Mutating a nanobody against a Halorientalis PIN domain protein

The target was a predicted nucleic acid-binding protein with a PIN domain, from Halorientalis.

Target sequence: MSGPGATPLFVDTGALYARFDTDDQHHDDAVYVFENIVAGDLVYRPLYVSTFVLSELATLVLHNSGPEQVPAVLNSVYDSSLFTVVHPDESTLEAARKATDRYADQEITLVDHLTGVLAENRSVERIFGFDSDFRTLGFALVPADTGDLVES

Starting nanobody, numbered sequentially along the chain: QVQLVESGGGLVQAGGSLTLSCVASGRTFSTYVMGWFRQAPGKEREFVAAISFGGGVTNYADSVKGRFTISRDDAKNTVYLQMNSLKPEETAVYYCAANLAFSVEQLIYGNNYWGQGTQVTVSS

Computed backbone of the complex, before any changes:
């Protein structure tokens, strides 16, 4: 659970992938946010990551960087005390499936719906990511919507 | 896969200075937490210094704090260790380390990619 003054945060695939791919258009923003969390300048704790997000991440890394990089990336998450890995259960999957009906006119992935349901269940208001679909789902995006890229 | 090549080692008198360099392969250098370790004859490898992937967070072993400085230049895929006021007990093979981690603590206690090392000898 988060400590005094800490804000819990769900982390989307885009934020994790961008951190590891120097050619990603969001690389610099992802690095900035993660670096400042590690430094204690941005107080986000815990960082929740769903196993579905980790599956998407592993697939992107395999495709873009090769099989040898996959365990390195997954281990960086699993071995880090920054992250709490969350496993969706059947009721979470059912809620996400119903969300696809509510948003049937939107191009929102099941993984994004799962992140949204998990965050809602934990009263987490912020998603670290770059996909505007999370705004459609009712969340604020870190860093774009929270001012976390503003230097002092 | 990352490959690491250290250079800059040599013989120096006590009180002297050396700068070690470690060049990393590939365009992914900026994604790694980087660090330096050393191993004296008959001793276990020990942590010396680490720097975060963004460059803003550093950590040093107590024995070197104030005398050694770690830095990185991502444009050159290079991490540096500036060693000042060297002591004879700092004679060791110095190893560059890389970890695809989020924090310097993961490099300090984790399973790293390693260079082959560069010998530093500090004469009294």
């Amino acid at each position: 659970m988060s400590g005094p003054g800490a804000t819990p945060l769900f982390v989307d695939t885009g934020a994790l992938y961008a951190r590891f791919d120097t050619d990603d258009q969001h690389h610099d923003d992802a690095v900035y946010v993660f670096e400042n969390i590690v430094a204690g300048d941005l107080v986000y704790r815990p960082l929740y990551v769903s196993t579905f997000v980790l599956s998407e991440l592993a697939t992107l890394v395999l495709h873009n960087s090769g099989p040898e990089q996959v365990p390195a990336v997954l281990n960086s998450v699993y071995d880090s005390s920054l992250f709490t890995v969350v496993h969706p259960d059947e009721s979470t999957l059912e809620a996400a499936r119903k969300a696809t009906d509510r948003y049937a006119d939107q191009e929102i992935t099941l993984v994004d719906h799962l992140t949204g349901v998990l965050a809602e269940n934990r009263s987490v208001e912020r998603i670290f990511g770059f996909d505007s679909d999370f705004r459609t789902l009712g969340f604020a995006l870190v860093p774009a919507d929270t001012g976390d890229l503003v230097e002092s | 896969q990352v490959q690491l090549v250290e250079s800059g080692g040599g013989l120096v008198q006590a009180g002297g200075s050396l700068t070690l360099s470690c060049v990393a392969s590939g365009r992914t250098f900026s994604t790694y937490v980087m660090g330096w370790f050393r191993q004296a004859p008959g001793k276990e490898r020990e942590f010396v210094a680490a720097i975060s992937f963004g460059g803003g967070v550093t950590n040093y072993a107590d024995s070197v704090k104030g005398r050694f400085t770690i830095s990185r230049d991502d444009a050159k895929n290079t991490v540096y260790l500036q060693m000042n006021s060297l002591k004879p007990e700092e004679t060791a093979v110095y190893y560059c380390a890389a970890n695809l981690a989020f924090s310097v603590e993961q490099l300090i206690y984790g399973n790293n990619y390693w260079g082959q090392g560069t010998q530093v000898t500090v004469s009294s």

All structures and binding outcomes here came from computation, not experiment.

The first step put S52E, G54H and F102V into the nanobody, which came out far behind the starting design in the prediction. In CDR2, S52 and the G54 backbone had hydrogen-bonded to target E35, while F102 in CDR3 had nestled among target residues including F20, F34 and F83. The mutant could not be placed reliably, so charge repulsion and lost aromatic packing were only plausible explanations.

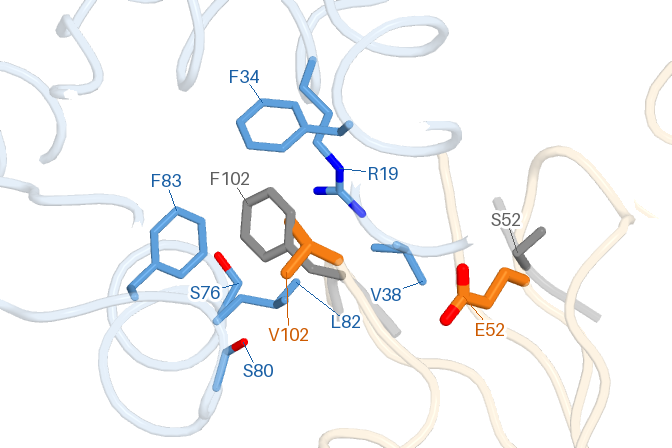
F102V and S52E near target R19, F34, V38 and F83, with old side chains gray, new ones orange and target residues blue. Dashes in these pictures mark polar contacts in a single prediction; only those that persist from model to model count as bonds in the text.

Step two, again from the start, tried Y32K, S52D and G54N, and was predicted to bind much more weakly. Y32 had only grazed target Q69, whereas the other two had bonded to target E35. No trustworthy pose emerged, but another acid beside that glutamate may have been unwelcome.

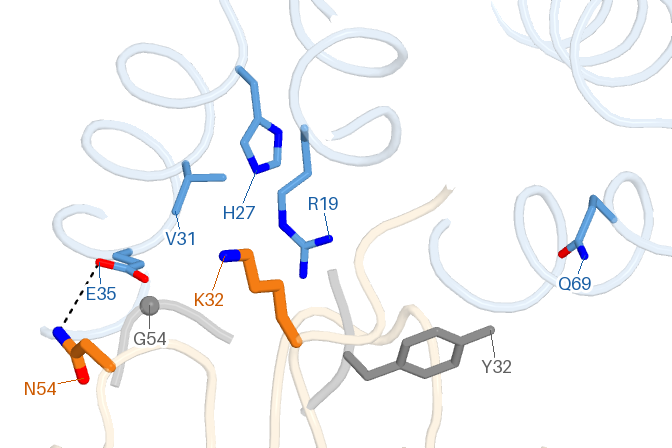
G54N and Y32K, with target R19, V31, E35 and Q69.

With T31I and G56L in step three, the modelled interface improved. In CDR1, I31 kept threonine's backbone bond to target R19 and its contact with F20. L56 kept glycine's backbone bond to target E35 and added packing along the helix at E35, N36 and A39. That extra surface perhaps outweighed losses elsewhere, including the salt bridge from binder R27 to target D23. This design became the baseline.

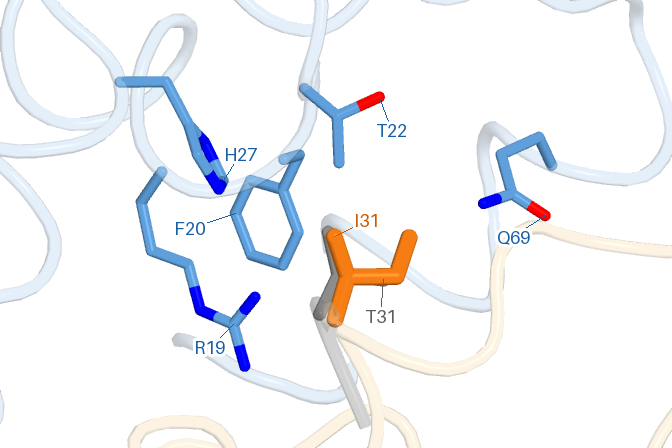
T31I beside target R19, F20 and T22.

Step four added T28G and V57N, and the prediction hardly moved. Position 28 skimmed target T22 either way. N57 retained valine's contact with target A39, reached V38 and bonded to the E35 backbone, but these gains brought no evident benefit, and the baseline stood.

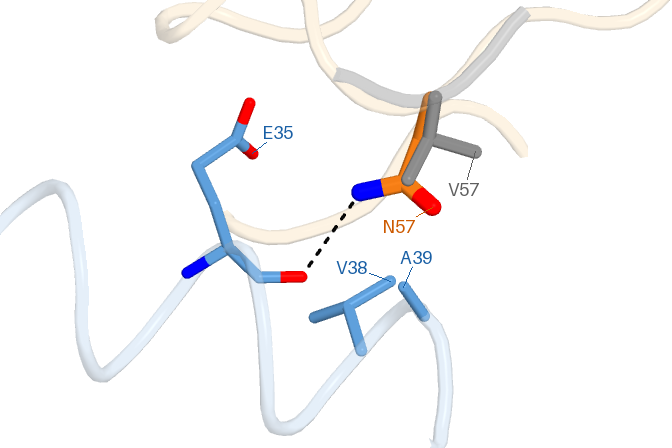
V57N with target E35, V38 and A39.

Next came F102V with S103T, and the modelled interface deteriorated sharply. F102 had touched target L16, R19, F20, F34, S76, L82 and F83; valine reached only F83. T103 met target L82, where serine had merely brushed V38. Most likely valine was too small for this largely hydrophobic pocket, although it was never tested alone.

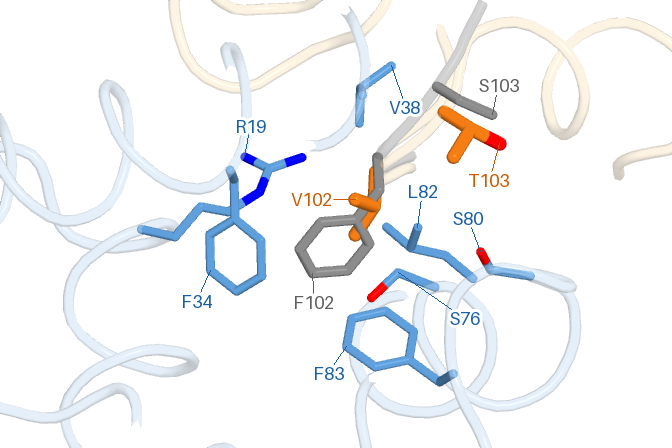
F102V and S103T among target R19, F34, L82 and F83.

Step six, combining L56R, V57I and L100H, came out behind in the prediction. R56 gave up the backbone bond to target E35 while gaining a hydrogen bond to N36 and a salt bridge with D41. I57 added contact with target V38, and H100 exchanged packing against target V73 for a bond to Q69. The new polar contacts apparently did not repay what the leucines had supplied.

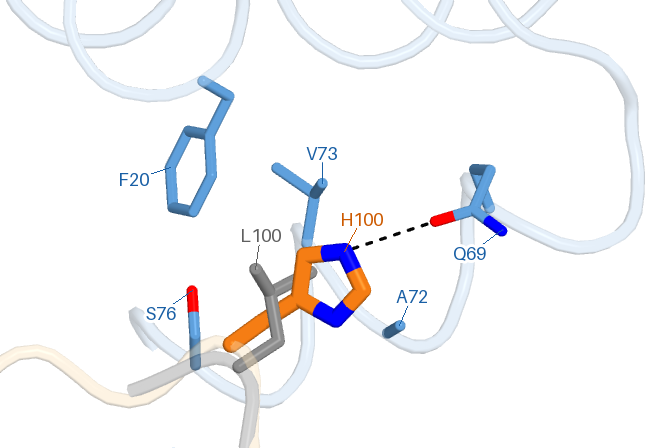
L100H beside target F20, Q69, A72 and V73.

The pairing of S52E and L100K in step seven was predicted to bind far more weakly. S52 had bonded to target E35, and L100 had rested against target F20, A72 and V73. Without a dependable pose the new contacts were unknown, though an acid facing an acid and a charge on a greasy patch could both have been costly.

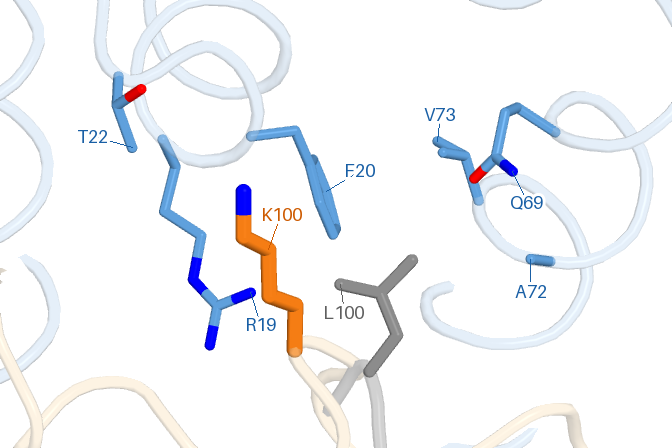
L100K with target F20, A72 and V73.

Step eight brought back T28G and V57N together with S103E, and came out ahead in the prediction. G28 made no lasting contact, and N57 bonded to the target backbone at E35 and A39. Unlike the short serine, E103 reached a target loop, hydrogen-bonding to S80 and S81 and leaning on L82. Since the other two mutations had been neutral in step four, S103E appeared to make the difference in this background. All three entered the baseline.

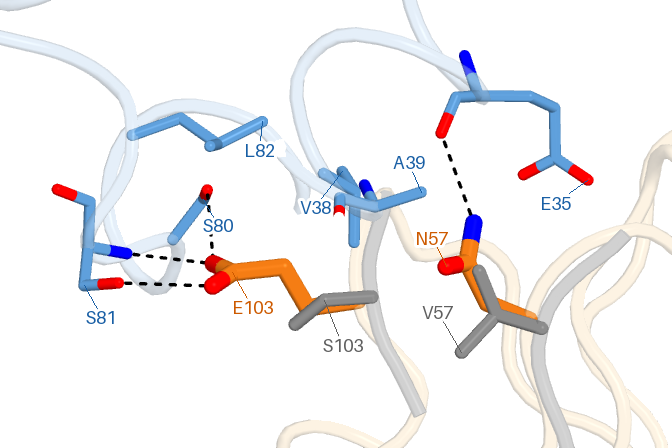
V57N and S103E, with target E35, A39, S80, S81 and L82.

After S30G, N99S and I108G in step nine, the nanobody was predicted to bind more tightly. Position 30 stayed at the fringe near target T22, and positions 99 and 108 had no steady contact before or after, so their own contacts did not explain the result. The loops may have settled differently: binder F53 regained target F34 and binder L100 gained a backbone bond to target R19, although other contacts lapsed. These mutations were carried forward too.

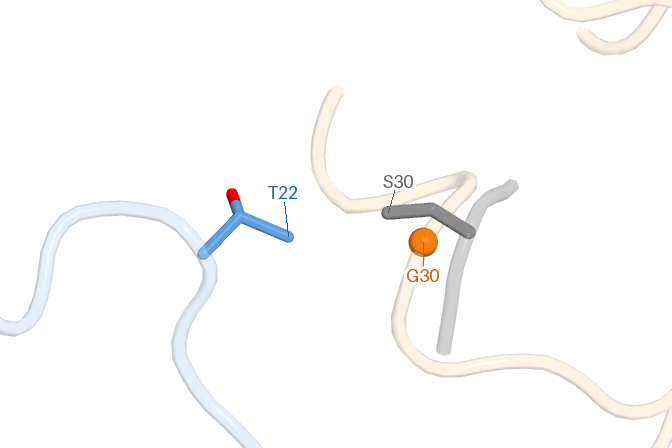
S30G near target T22.

Step ten made I31L, S52L and A101G, and fell far behind that new baseline in the prediction. Positions 31 and 101 kept their backbone bonds to target R19, and L31 also reached T22. L52 lay against target E35 and V38 but had no hydroxyl to bond with the glutamate, a likely cost. Glycine at 101 may also have loosened CDR3.

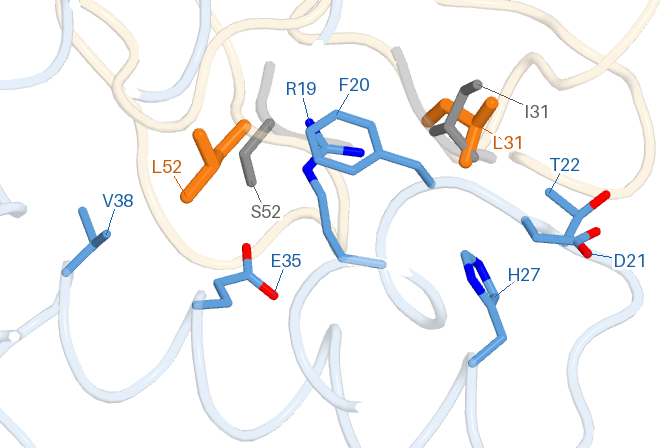
I31L and S52L, with target R19, F20, T22, E35 and V38.

In step eleven, with G28T, N57F and L100H, the modelled interface deteriorated. Position 28 remained marginal. F57 covered target V38 and A39 but lacked asparagine's bond to the E35 backbone, and H100 again traded target V73 for Q69. Together with step six, this suggested that leucine suited that nonpolar patch better, without isolating its effect.

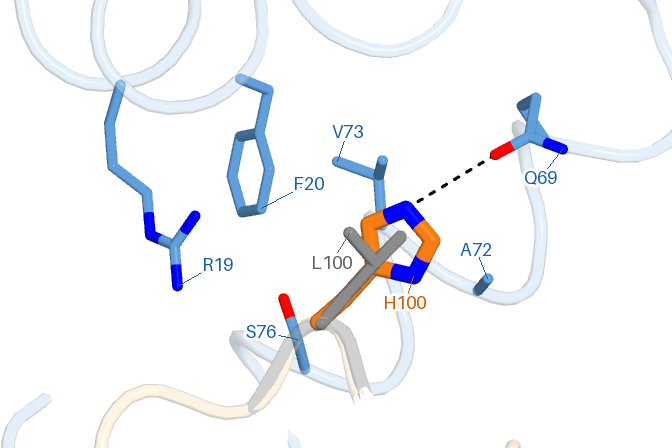
L100H among target R19, F20, Q69, A72 and V73.

Step twelve introduced G28Y, G54K and N57L, and predicted binding became much weaker. Y28 settled against target T22, K54 kept its backbone bond to target E35 while touching V31, and L57 lost asparagine's hydrogen bond. Binder F53 and F102 both shed contacts, so a long side chain in place of G54 may have disturbed the fit.

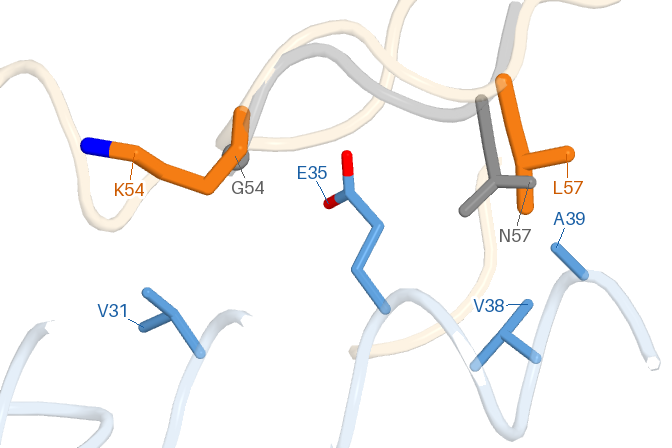
N57L and G54K along target V31, E35, V38 and A39.

S52Y and G55N, in step thirteen, left the design far behind in the prediction. Both positions lost their hydrogen bonds to target E35, with Y52 simply resting against it and N55 scarcely reaching it. The backbone bonds from binder G54 and L56 vanished too, as though bulkier residues had prised the loop off the glutamate.

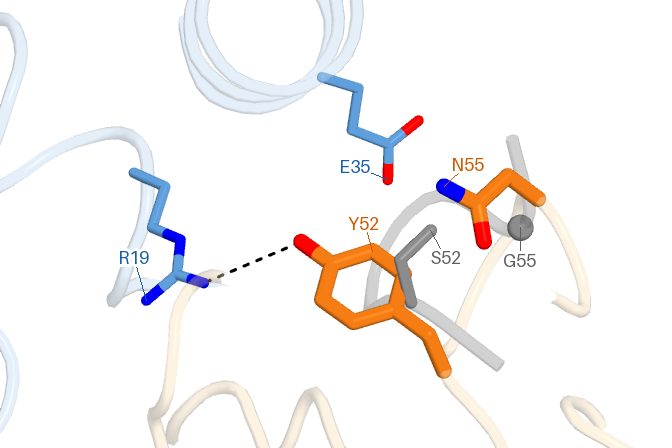
S52Y and G55N with target R19 and E35.

Step fourteen tried I31L, F53H and G55S, and was predicted to bind more weakly. L31 spread onto target D21 and T22, and S55 preserved the backbone bond to target E35. H53 gained a hydrogen bond to target R19 but lost phenylalanine's contact with F34, hinting that a less polar ring fitted better there.

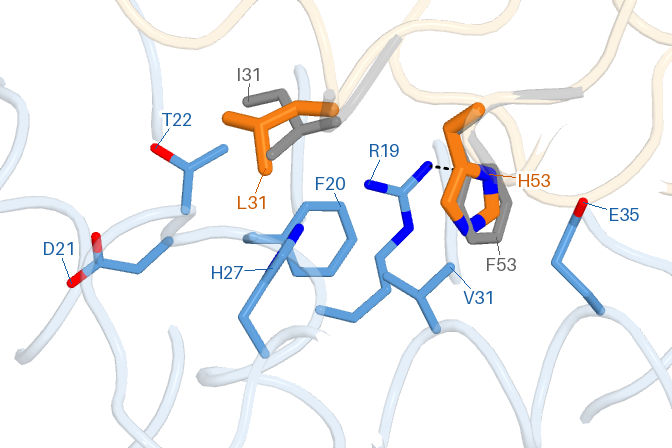
I31L and F53H near target R19, F20, T22, V31 and E35.

With L56T and F102W in step fifteen, the modelled interface deteriorated. T56 replaced leucine's packing against target E35 and N36 with another bond to E35. W102 still occupied the pocket, reaching target L16 and bonding to the S76 backbone, but lost V77. Its neighbours L100 and E103 lost bonds to target R19 and S80 respectively, possibly because the larger ring displaced them.

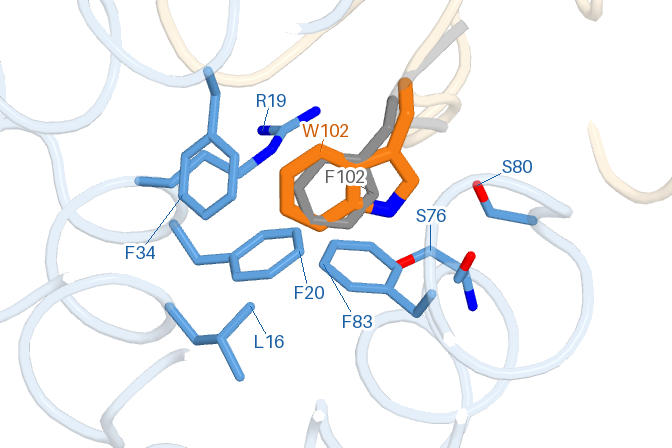
F102W among target L16, R19, F20, F34, S76 and F83.

The best design was therefore the baseline from step nine, carrying T28G, S30G, T31I, G56L, V57N, N99S, S103E and I108G. It came out far ahead of the start in the prediction, with a confidently modelled interface.

Final sequence: QVQLVESGGGLVQAGGSLTLSCVASGRGFGIYVMGWFRQAPGKEREFVAAISFGGLNTNYADSVKGRFTISRDDAKNTVYLQMNSLKPEETAVYYCAASLAFEVEQLGYGNNYWGQGTQVTVSS

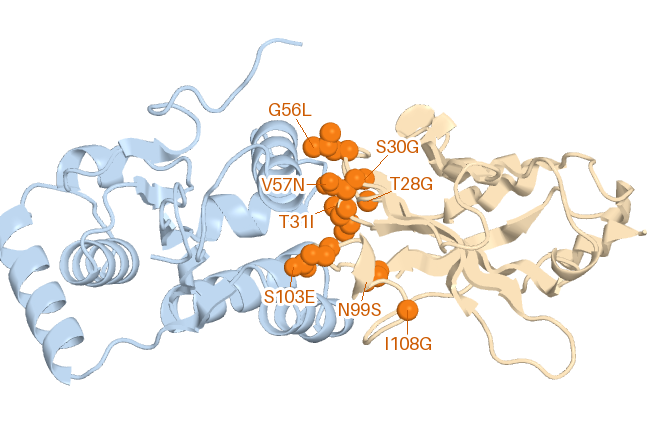
The whole final complex, with the target pale blue, the binder pale orange and side chains that differ from the start as orange spheres.

The predictions favored a binder with two anchors. One was a compact CDR2 that held target E35 through the hydroxyl of S52 and the backbone of G54, G55 and L56, with F53 and L56 packing along the helix. The other was CDR3, with phenylalanine at 102 in the pocket lined by target F20, F34 and F83, leucine at 100 against target A72 and V73, and glutamate at 103 bonding to target S80 and S81. Backbone bonds from binder positions 31, 100 and 101 also held target R19.

Although mutations always came in groups, the predictions argued against acidic or bulky residues at 52, larger residues at 54, valine or tryptophan at 102, and polar replacements at 53, 56 and 100. A new hydrogen bond seldom seemed worth the loss of well-fitted hydrophobic packing.